User: The target is a putative auto-transporter adhesin head GIN domain-containing protein from Cytophagales.

Target sequence: MPFAILALSGCSLDDITGNGPIINESRVVDDFHSIRLQIEADVYLLQDDEQTLRVETHENLLSIVDTYVSNGELIIKSNHNIKRARRLKVYISAPDFQNITLTGSGDIESENCLDLDNLNLKITGSGKINLCGMVDSLTASISGSGDINSYGLNAKDVDASLSGSGNIKVTAEESLTIKISGSGDVYYKGDPQINSKISGSGRVIRTY

Starting binder: QNSMQMEYNLHMRLMPDIARFTGMKDKREIYRLAKKLYKKLMRIMKENGEDEDESEEELMKKLKKLLEEYVKQ

Modelled complex:
């Protein structure tokens, strides 16, 4: 009879709690222009000509926090379930950021104000993205819960989509297209041409 | 973060001065110069052992001085 591989072992052995001293580890990866965060970490973005990557966390977590580039996208993930970490921070510098995706939980914020052409922000799950700067076009979407705070990210054209709950905050100069499906809210600054479609109890709120 | 918000405010406040002193018209080019001057100020302050805890008003004054020096070149 299969022991169902009583290797039951798999389940409980995957959970790891951060332990030991906090270590900073610099990592070298291929060039990237986009980021995908798949774990509960605090990610800090710096726009700079030099690309760097540094992970700051408990010594026992360094080997399980995996950072690699696939098709120009830096992926930050874990080979194990991280049950608890007092500190798990990832510092990233790069000249360009085109797509920033949060699939799970965690926080992404900029350390300087950005200067970008087209930027796509996506949260699938929960967590927060908080950025400042100036872009030509911004696409911001949440599927699930979470918050995108880009009041300080001045954009000509904004496309905001909210499916589920949470909040999207944007500043739009020329155009703003909004789709809300669920109970979340979209807040905006500026005086754009606005088009919105709301299915559910969510709201579009102008702030000054 | 408070520092990110202060950086944004400084950039936005410096842009009208940049436009006036340089004659530049393109908003993105003006913004890029604001970022360049801010980055230069932060580097100078770090080299002098100064702290970023200075007020927005004090930083703005230093940025305007850097802009004046930039225009003289």
């Amino acid at each position: 009879m299969p022991f169902a591989i009583l290797a039951l072992s798999g389940c409980s052995l995957d959970d790891i709690t951060g332990n030991g001293p906090i270590i900073n580890e610099s990592r070298v990866v291929d060039d990237f222009h986009s980021i995908r965060l798949q774990i509960e970490a605090d990610v800090y973005l710096l726009q700079d000509d030099e690309q760097t990557l540094r992970v700051e966390t408990h010594e026992n977590l360094l080997s399980i926090v995996d950072t690699y580039v696939s098709n120009g996208e830096l992926i930050i993930k874990s080979n194990h379930n991280i049950k608890r970490a007092r500190r798990l921070k990832v510092y990233i510098s790069a000249p360009d950021f085109q797509n920033i995706t949060l699939t799970g939980s965690g926080d992404i914020e900029s350390e300087n104000c950005l200067d970008l052409d087209n930027l796509n922000l996506k949260i699938t799950g929960s967590g927060k993205i908080n950025l400042c700067g100036m872009v030509d076009s911004l696409t911001a979407s949440i599927s699930g819960s979470g918050d995108i705070n880009s009041y300080g990210l001045n954009a000509k054209d904004v496309d905001a989509s909210l499916s589920g709950s949470g909040n999207i905050k944007v500043t739009a100069e020329e155009s703003l297209t909004i789709k809300i499906s669920g109970s979340g809210d979209v807040y905006y600054k500026g005086d754009p041409q606005i088009n919105s479609k709301i299915s559910g109890s969510g709201r579009v709120i102008r702030t000054y | 973060q408070n520092s990110m918000q202060m950086e944004y405010n400084l950039h936005m406040r410096l842009m009208p001065d940049i436009a006036r002193f340089t004659g530049m018209k393109d908003k993105r080019e003006i913004y890029r110069l604001a970022k360049k001057l801010y980055k230069k100020l932060m580097r100078i302050m770090k080299e002098n052992g100064e702290d970023e805890d200075e007020s927005e008003e004090e930083l703005m004054k230093k940025l305007k001085k850097l802009l004046e020096e930039y225009v003289k070149q």

All structures and outcomes here are predictions of interface quality, with no experiment behind them.

What do R13Q, M24I and Y70D do to the binder?

Expert: They are predicted to be deleterious, so the starting design remains the parent. These positions, in helix 1, a loop and helix 3, make no steady target contact before or after. The binder's Tyr8 loses touch with target Cys132, but the contacts offer little explanation.

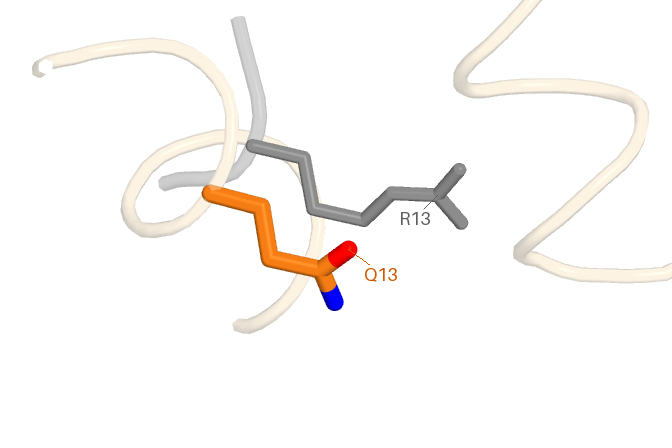
R13Q, with the old side chain gray and the new orange; target residues, blue in these close-ups, are too distant to appear. Throughout, dashed lines are the polar contacts of just the one model drawn; the text counts only contacts that most of the models share.

User: What about Y8F, K27E, R28A and R32S?

Expert: The variant ranks far lower, with no reliable placement on the target. In the parent's helix 2, Lys27 pairs with target Glu173, Arg28 with Asp115 and Asp136, and Arg32 with Asp115. Stripping positive charge from opposite this acidic patch probably hurts, though Y8F in helix 1 cannot be judged separately.

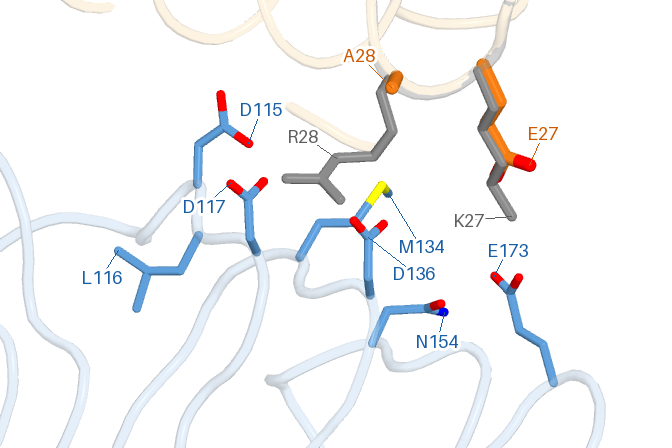
R28A and K27E, overlaid on the parent's pose near target Asp115, Asp136 and Glu173.

User: And E7K, Y8S and Y31H?

Expert: These are predicted to be strongly deleterious, and the docking becomes uncertain. The parent's Glu7 hydrogen-bonds to the backbone of target Cys113, and Tyr8 rests on Cys132 and Gly152. Tyr31, in helix 2, covers Asp115, Gly133 and Met134 while bonding to the Leu114 backbone. Shrinking both aromatics may sacrifice too much packing.

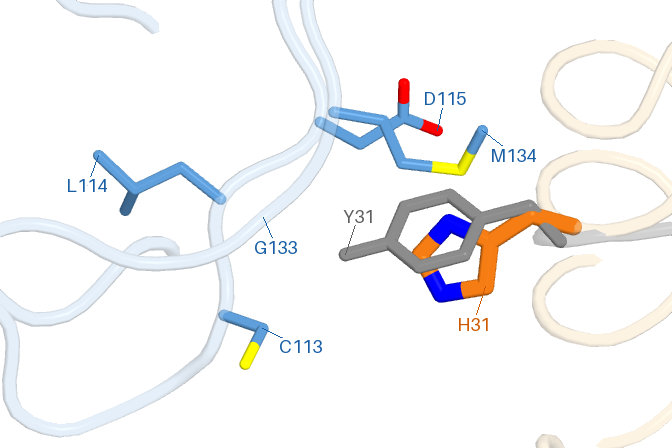
Y31H beside target Leu114, Asp115, Gly133 and Met134.

User: How do M4K, M12K, M15S and K27R fare?

Expert: Much lower than the parent. Lys4 gains a salt bridge to target Glu109, and Arg27 adds one to Asp136. However, Lys4 keeps less of methionine's packing, and helix 1 positions 12 and 15 leave target Met134. The new polar bonds apparently cannot make up for the lost nonpolar contact.

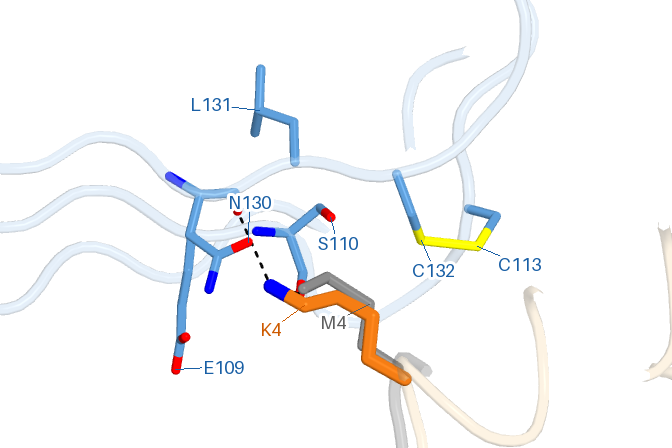
M4K near target Glu109, Ser110, Asn130 and Cys132.

User: What happens with Q1S, M4P, Y8M and M42Q?

Expert: This set is predicted to be beneficial and becomes the parent. Pro4 lies against target Glu111, away from methionine's site around Leu131, while Met8 settles on Cys113 and Gly133. Ser1 and Gln42 make no steady contact. Flexible methionine may fit this surface well, and proline is often tolerated near a helix's start, but no mutation is isolated.

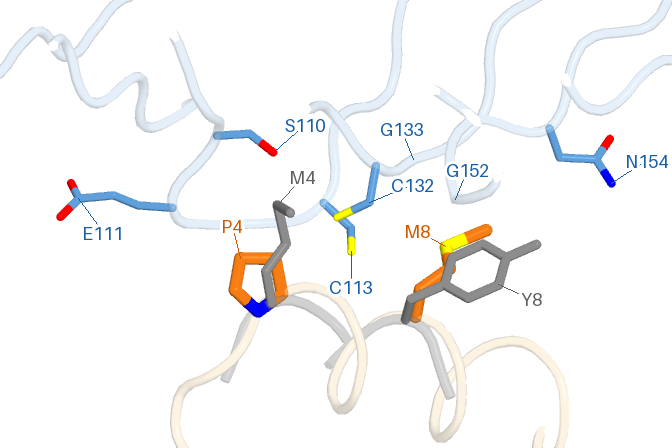
Y8M and M4P near target Glu111, Cys113 and Gly133.

User: What if E7L and M8N are added?

Expert: That ranks lower. Leu7 packs against target Asn112, Cys113 and Cys132 but lacks glutamate's backbone hydrogen bond. Asn8 trades Cys113 and Gly133 for Gly152, and the binder's Tyr31 loses its bond to target Leu114. In this pose, the shorter polar side chain may fill methionine's space poorly.

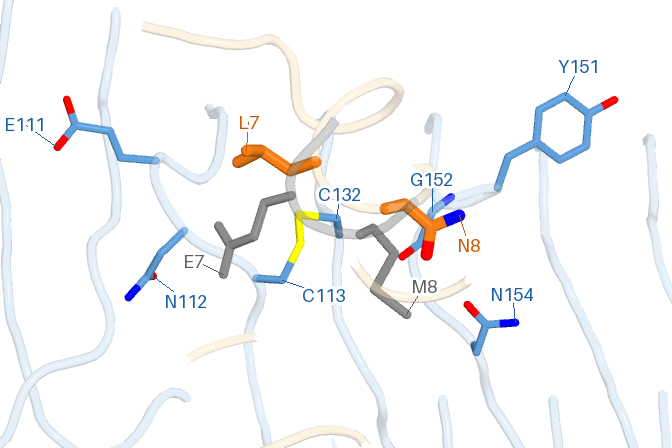
M8N and E7L near target Asn112, Cys113, Cys132 and Gly152.

User: And E7L with Y38M?

Expert: The pair ranks higher and is carried forward. Leu7 only grazes target residues 111 to 113 and Cys132, and position 38 in helix 2 stays out of contact. The binder's Pro4 moves onto target Glu109, Asn130 and Leu131. That also happened in the previous step, so the difference suggests that keeping Met8, or gaining Met38, matters here.

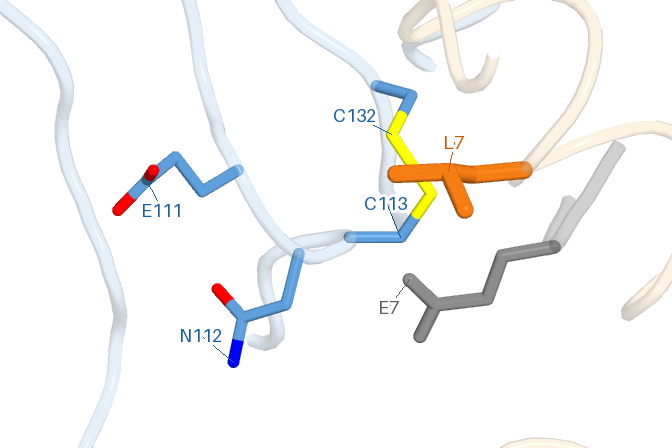
E7L beside target Glu111, Asn112, Cys113 and Cys132.

User: What do H11K and R43K do?

Expert: They are predicted to be highly deleterious, leaving no dependable pose. The parent's His11, in helix 1, leans on target Cys113, while Arg43 in helix 2 has no steady partner. Losing the ring's packing could contribute, but the contacts do not explain so large a drop.

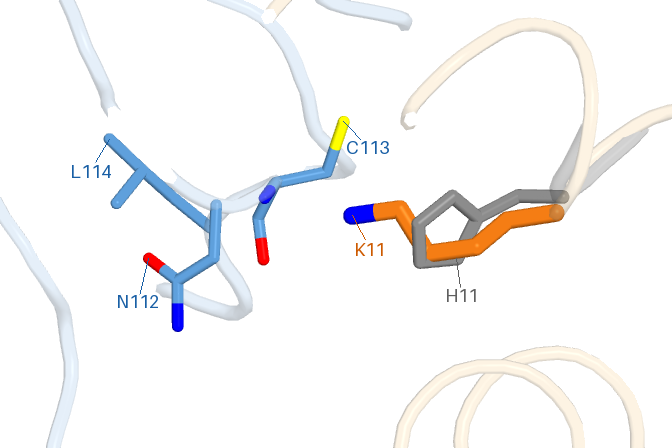
H11K, overlaid on the parent's pose beside target Asn112, Cys113 and Leu114.

User: How about K27P, R28K, Y31G and R32E?

Expert: The design ranks far lower, and its position on the target is unresolved. Glu32 would face target Asp115 with a like charge, Gly31 removes the ring covering Gly133 and Met134, and Pro27 cannot pair with Glu173. Lys28 stays positive but offers fewer hydrogen-bond donors than arginine. Proline and glycine may also destabilize helix 2.

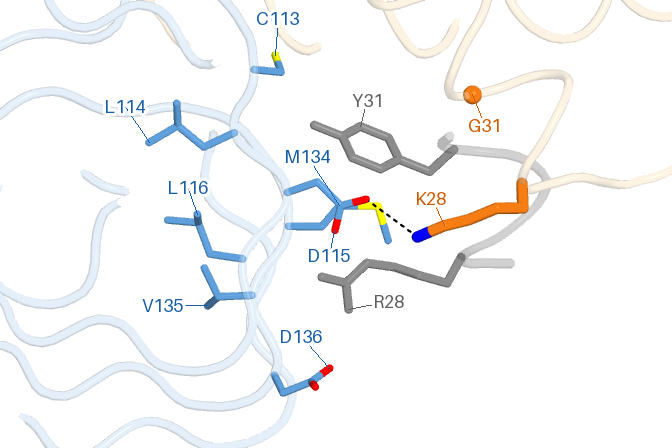
Y31G and R28K near target Leu114, Asp115, Met134 and Asp136.

User: And L7K, H11L and K35W?

Expert: A large deleterious effect is predicted. Lys7 bonds to the backbone of target Glu111, and Leu11 keeps the contact with Cys113. Trp35, in helix 2, retains a backbone bond to Cys113 but loses Gln47 and Asp115. The binder's Pro4 also leaves target Glu109, Asn130 and Leu131, so both helices may be seated less well.

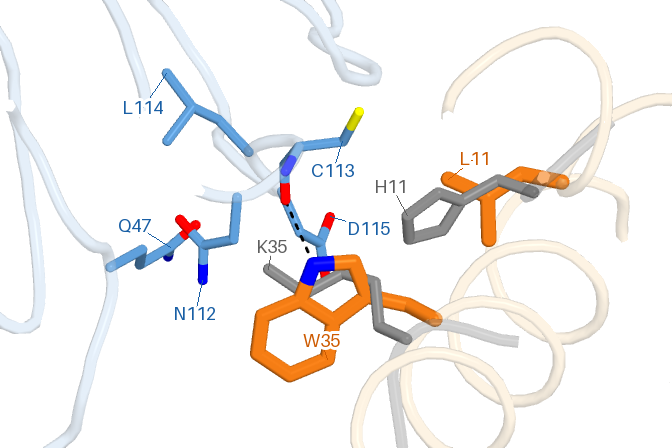
K35W and H11L near target Gln47, Cys113 and Asp115.

User: What comes of P4M, M8Y, R13Q and Y70D?

Expert: They rank well below the parent, by a large margin. Met4 regains its original contacts, but Tyr8 touches only target Gly152, whereas Met8 spread across Cys113, Cys132 to Met134, Gly152 and Asn154. That loss is a plausible cause. R13Q and Y70D, still without contacts, also featured in the first step's decline and may contribute.

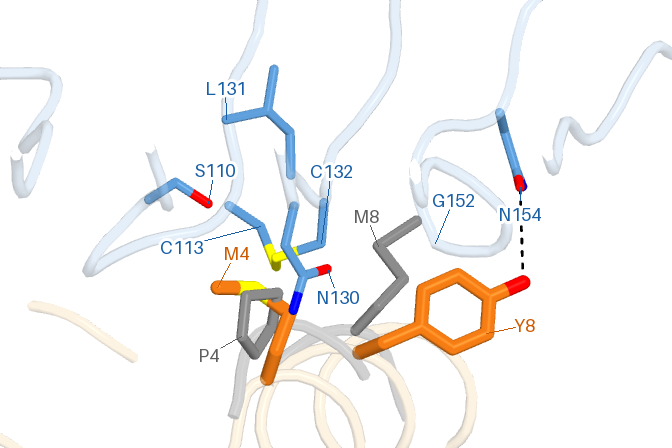
P4M and M8Y near target Asn130, Leu131, Cys132 and Gly152.

User: What about H11K, F21M and K35I?

Expert: Together they are predicted to be beneficial, giving a new parent with a shifted pose. Lys11 hydrogen-bonds to target Asn154 and the backbones of Gly133 and Gly152, whose carbonyls can accept bonds from its amine. Ile35 exchanges lysine's hydrogen bonds for packing on Cys113, Gly133 and Met134. Met21 in helix 1 makes no steady contact. Since H11K fared badly alongside R43K, its value may depend on accompanying changes such as Ile35.

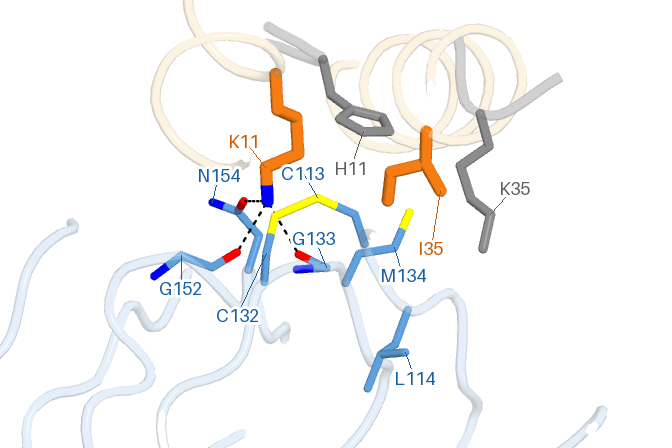
K35I and H11K near target Cys113, Gly133, Met134, Gly152 and Asn154.

User: How do P4Y, L7V, K39M and Q42Y compare?

Expert: They rank lower. Tyr4 adds contact with target Leu131 and Cys132, while Val7 swaps Glu111 for Cys113. In helix 2, Met39 loses the hydrogen bond to target Gln47, and Tyr42 gives up the Glu111 backbone to lie on Leu46. The binder's Lys11 also loses its bond to target Gly133. These polar links may be worth more than the added packing.

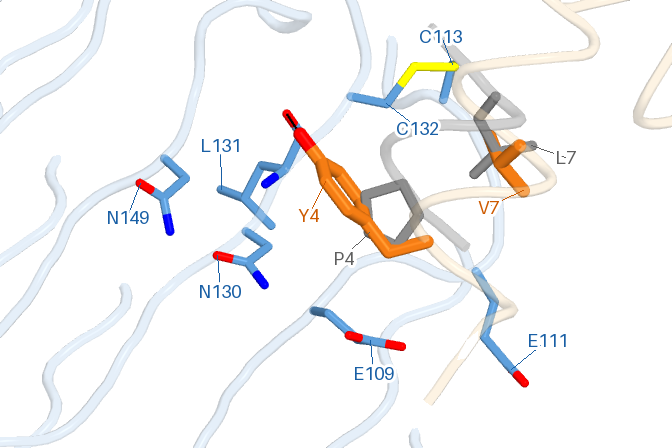
P4Y and L7V near target Glu109, Glu111, Leu131 and Cys132.

User: And P4V, M8N and Y31M?

Expert: The variant ranks higher and takes over as parent. Val4 extends proline's packing to target Leu131 and Cys132. Asn8 keeps Gly152 but drops Tyr151, and Met31 still covers Met134 and Asn154 without tyrosine's hydrogen bond. M8N may be tolerated now because the shifted pose had already reduced Met8's role. The gain belongs to the set as a whole.

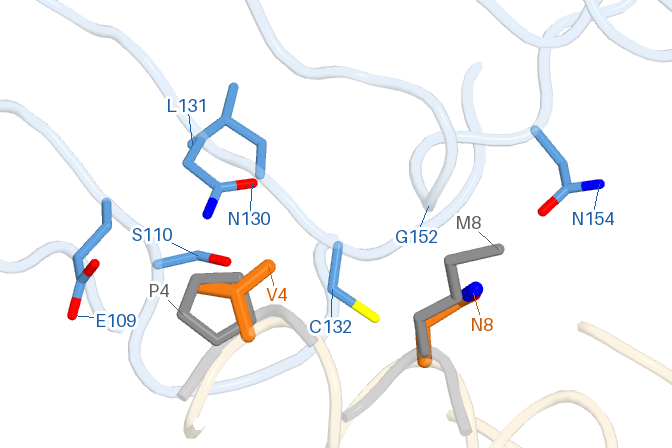
P4V and M8N near target Glu109, Leu131, Cys132 and Gly152.

User: What do L7I, R28H and I35Y do?

Expert: They are predicted to be severely deleterious, with no trustworthy docking. The parent's Arg28 bridges target Asp136 and Glu173 and bonds to the Val135 backbone, which shorter, mostly neutral histidine is unlikely to match. Tyr35 may crowd isoleucine's site on Gly133 and Met134, while branched Ile7 could alter leucine's fit against Asn112 and Cys132.

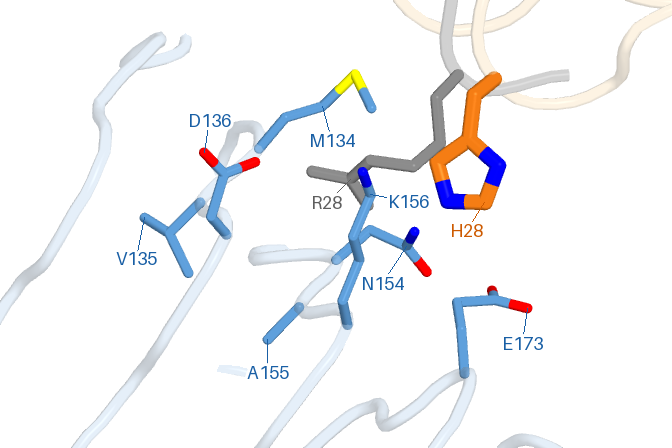
R28H near target Val135, Asp136, Lys156 and Glu173.

User: Which design is best overall, and what does this target want?

Expert: The parent made by adding P4V, M8N and Y31M ranks far above the start and has a confidently predicted interface.

Its sequence is: SNSVQMLNNLKMRLMPDIARMTGMKDKREIMRLAIKLMKKLQRIMKENGEDEDESEEELMKKLKKLLEEYVKQ

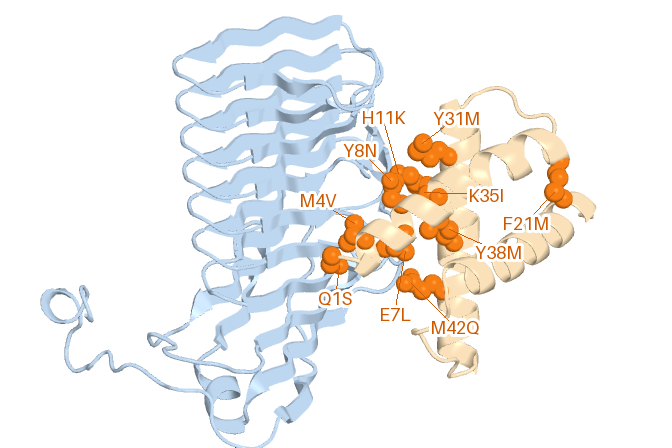
The final complex, with the target pale blue, the binder pale orange and side chains that differ from the start as orange spheres.

The predictions favor a nonpolar core with polar bonds around it, although mutations came in groups and individual preferences are inferred.

In helix 1, the favored binder has aliphatic Val4 and Leu7 around target Cys132, small Asn8 against Gly152, and Lys11 donating hydrogen bonds to Gly133, Gly152 and Asn154. In helix 2, nonpolar Met31 and Ile35 cover target Met134. Positive charges meet the target's acids: Arg28 with Asp136 and Glu173, Arg32 with Asp115, and Arg43 with Asp48. Polar Lys39 and Gln42 bond to target Gln47, Glu111 and Asn112.

The predictions argue against replacing binder Arg28 or Arg32, putting lysine at 4 or 7, placing large aromatics at 35, or introducing proline and glycine into helix 2. Positions 8 and 11 seem to depend on context, so their side chains are best judged together with their neighbors and the pose.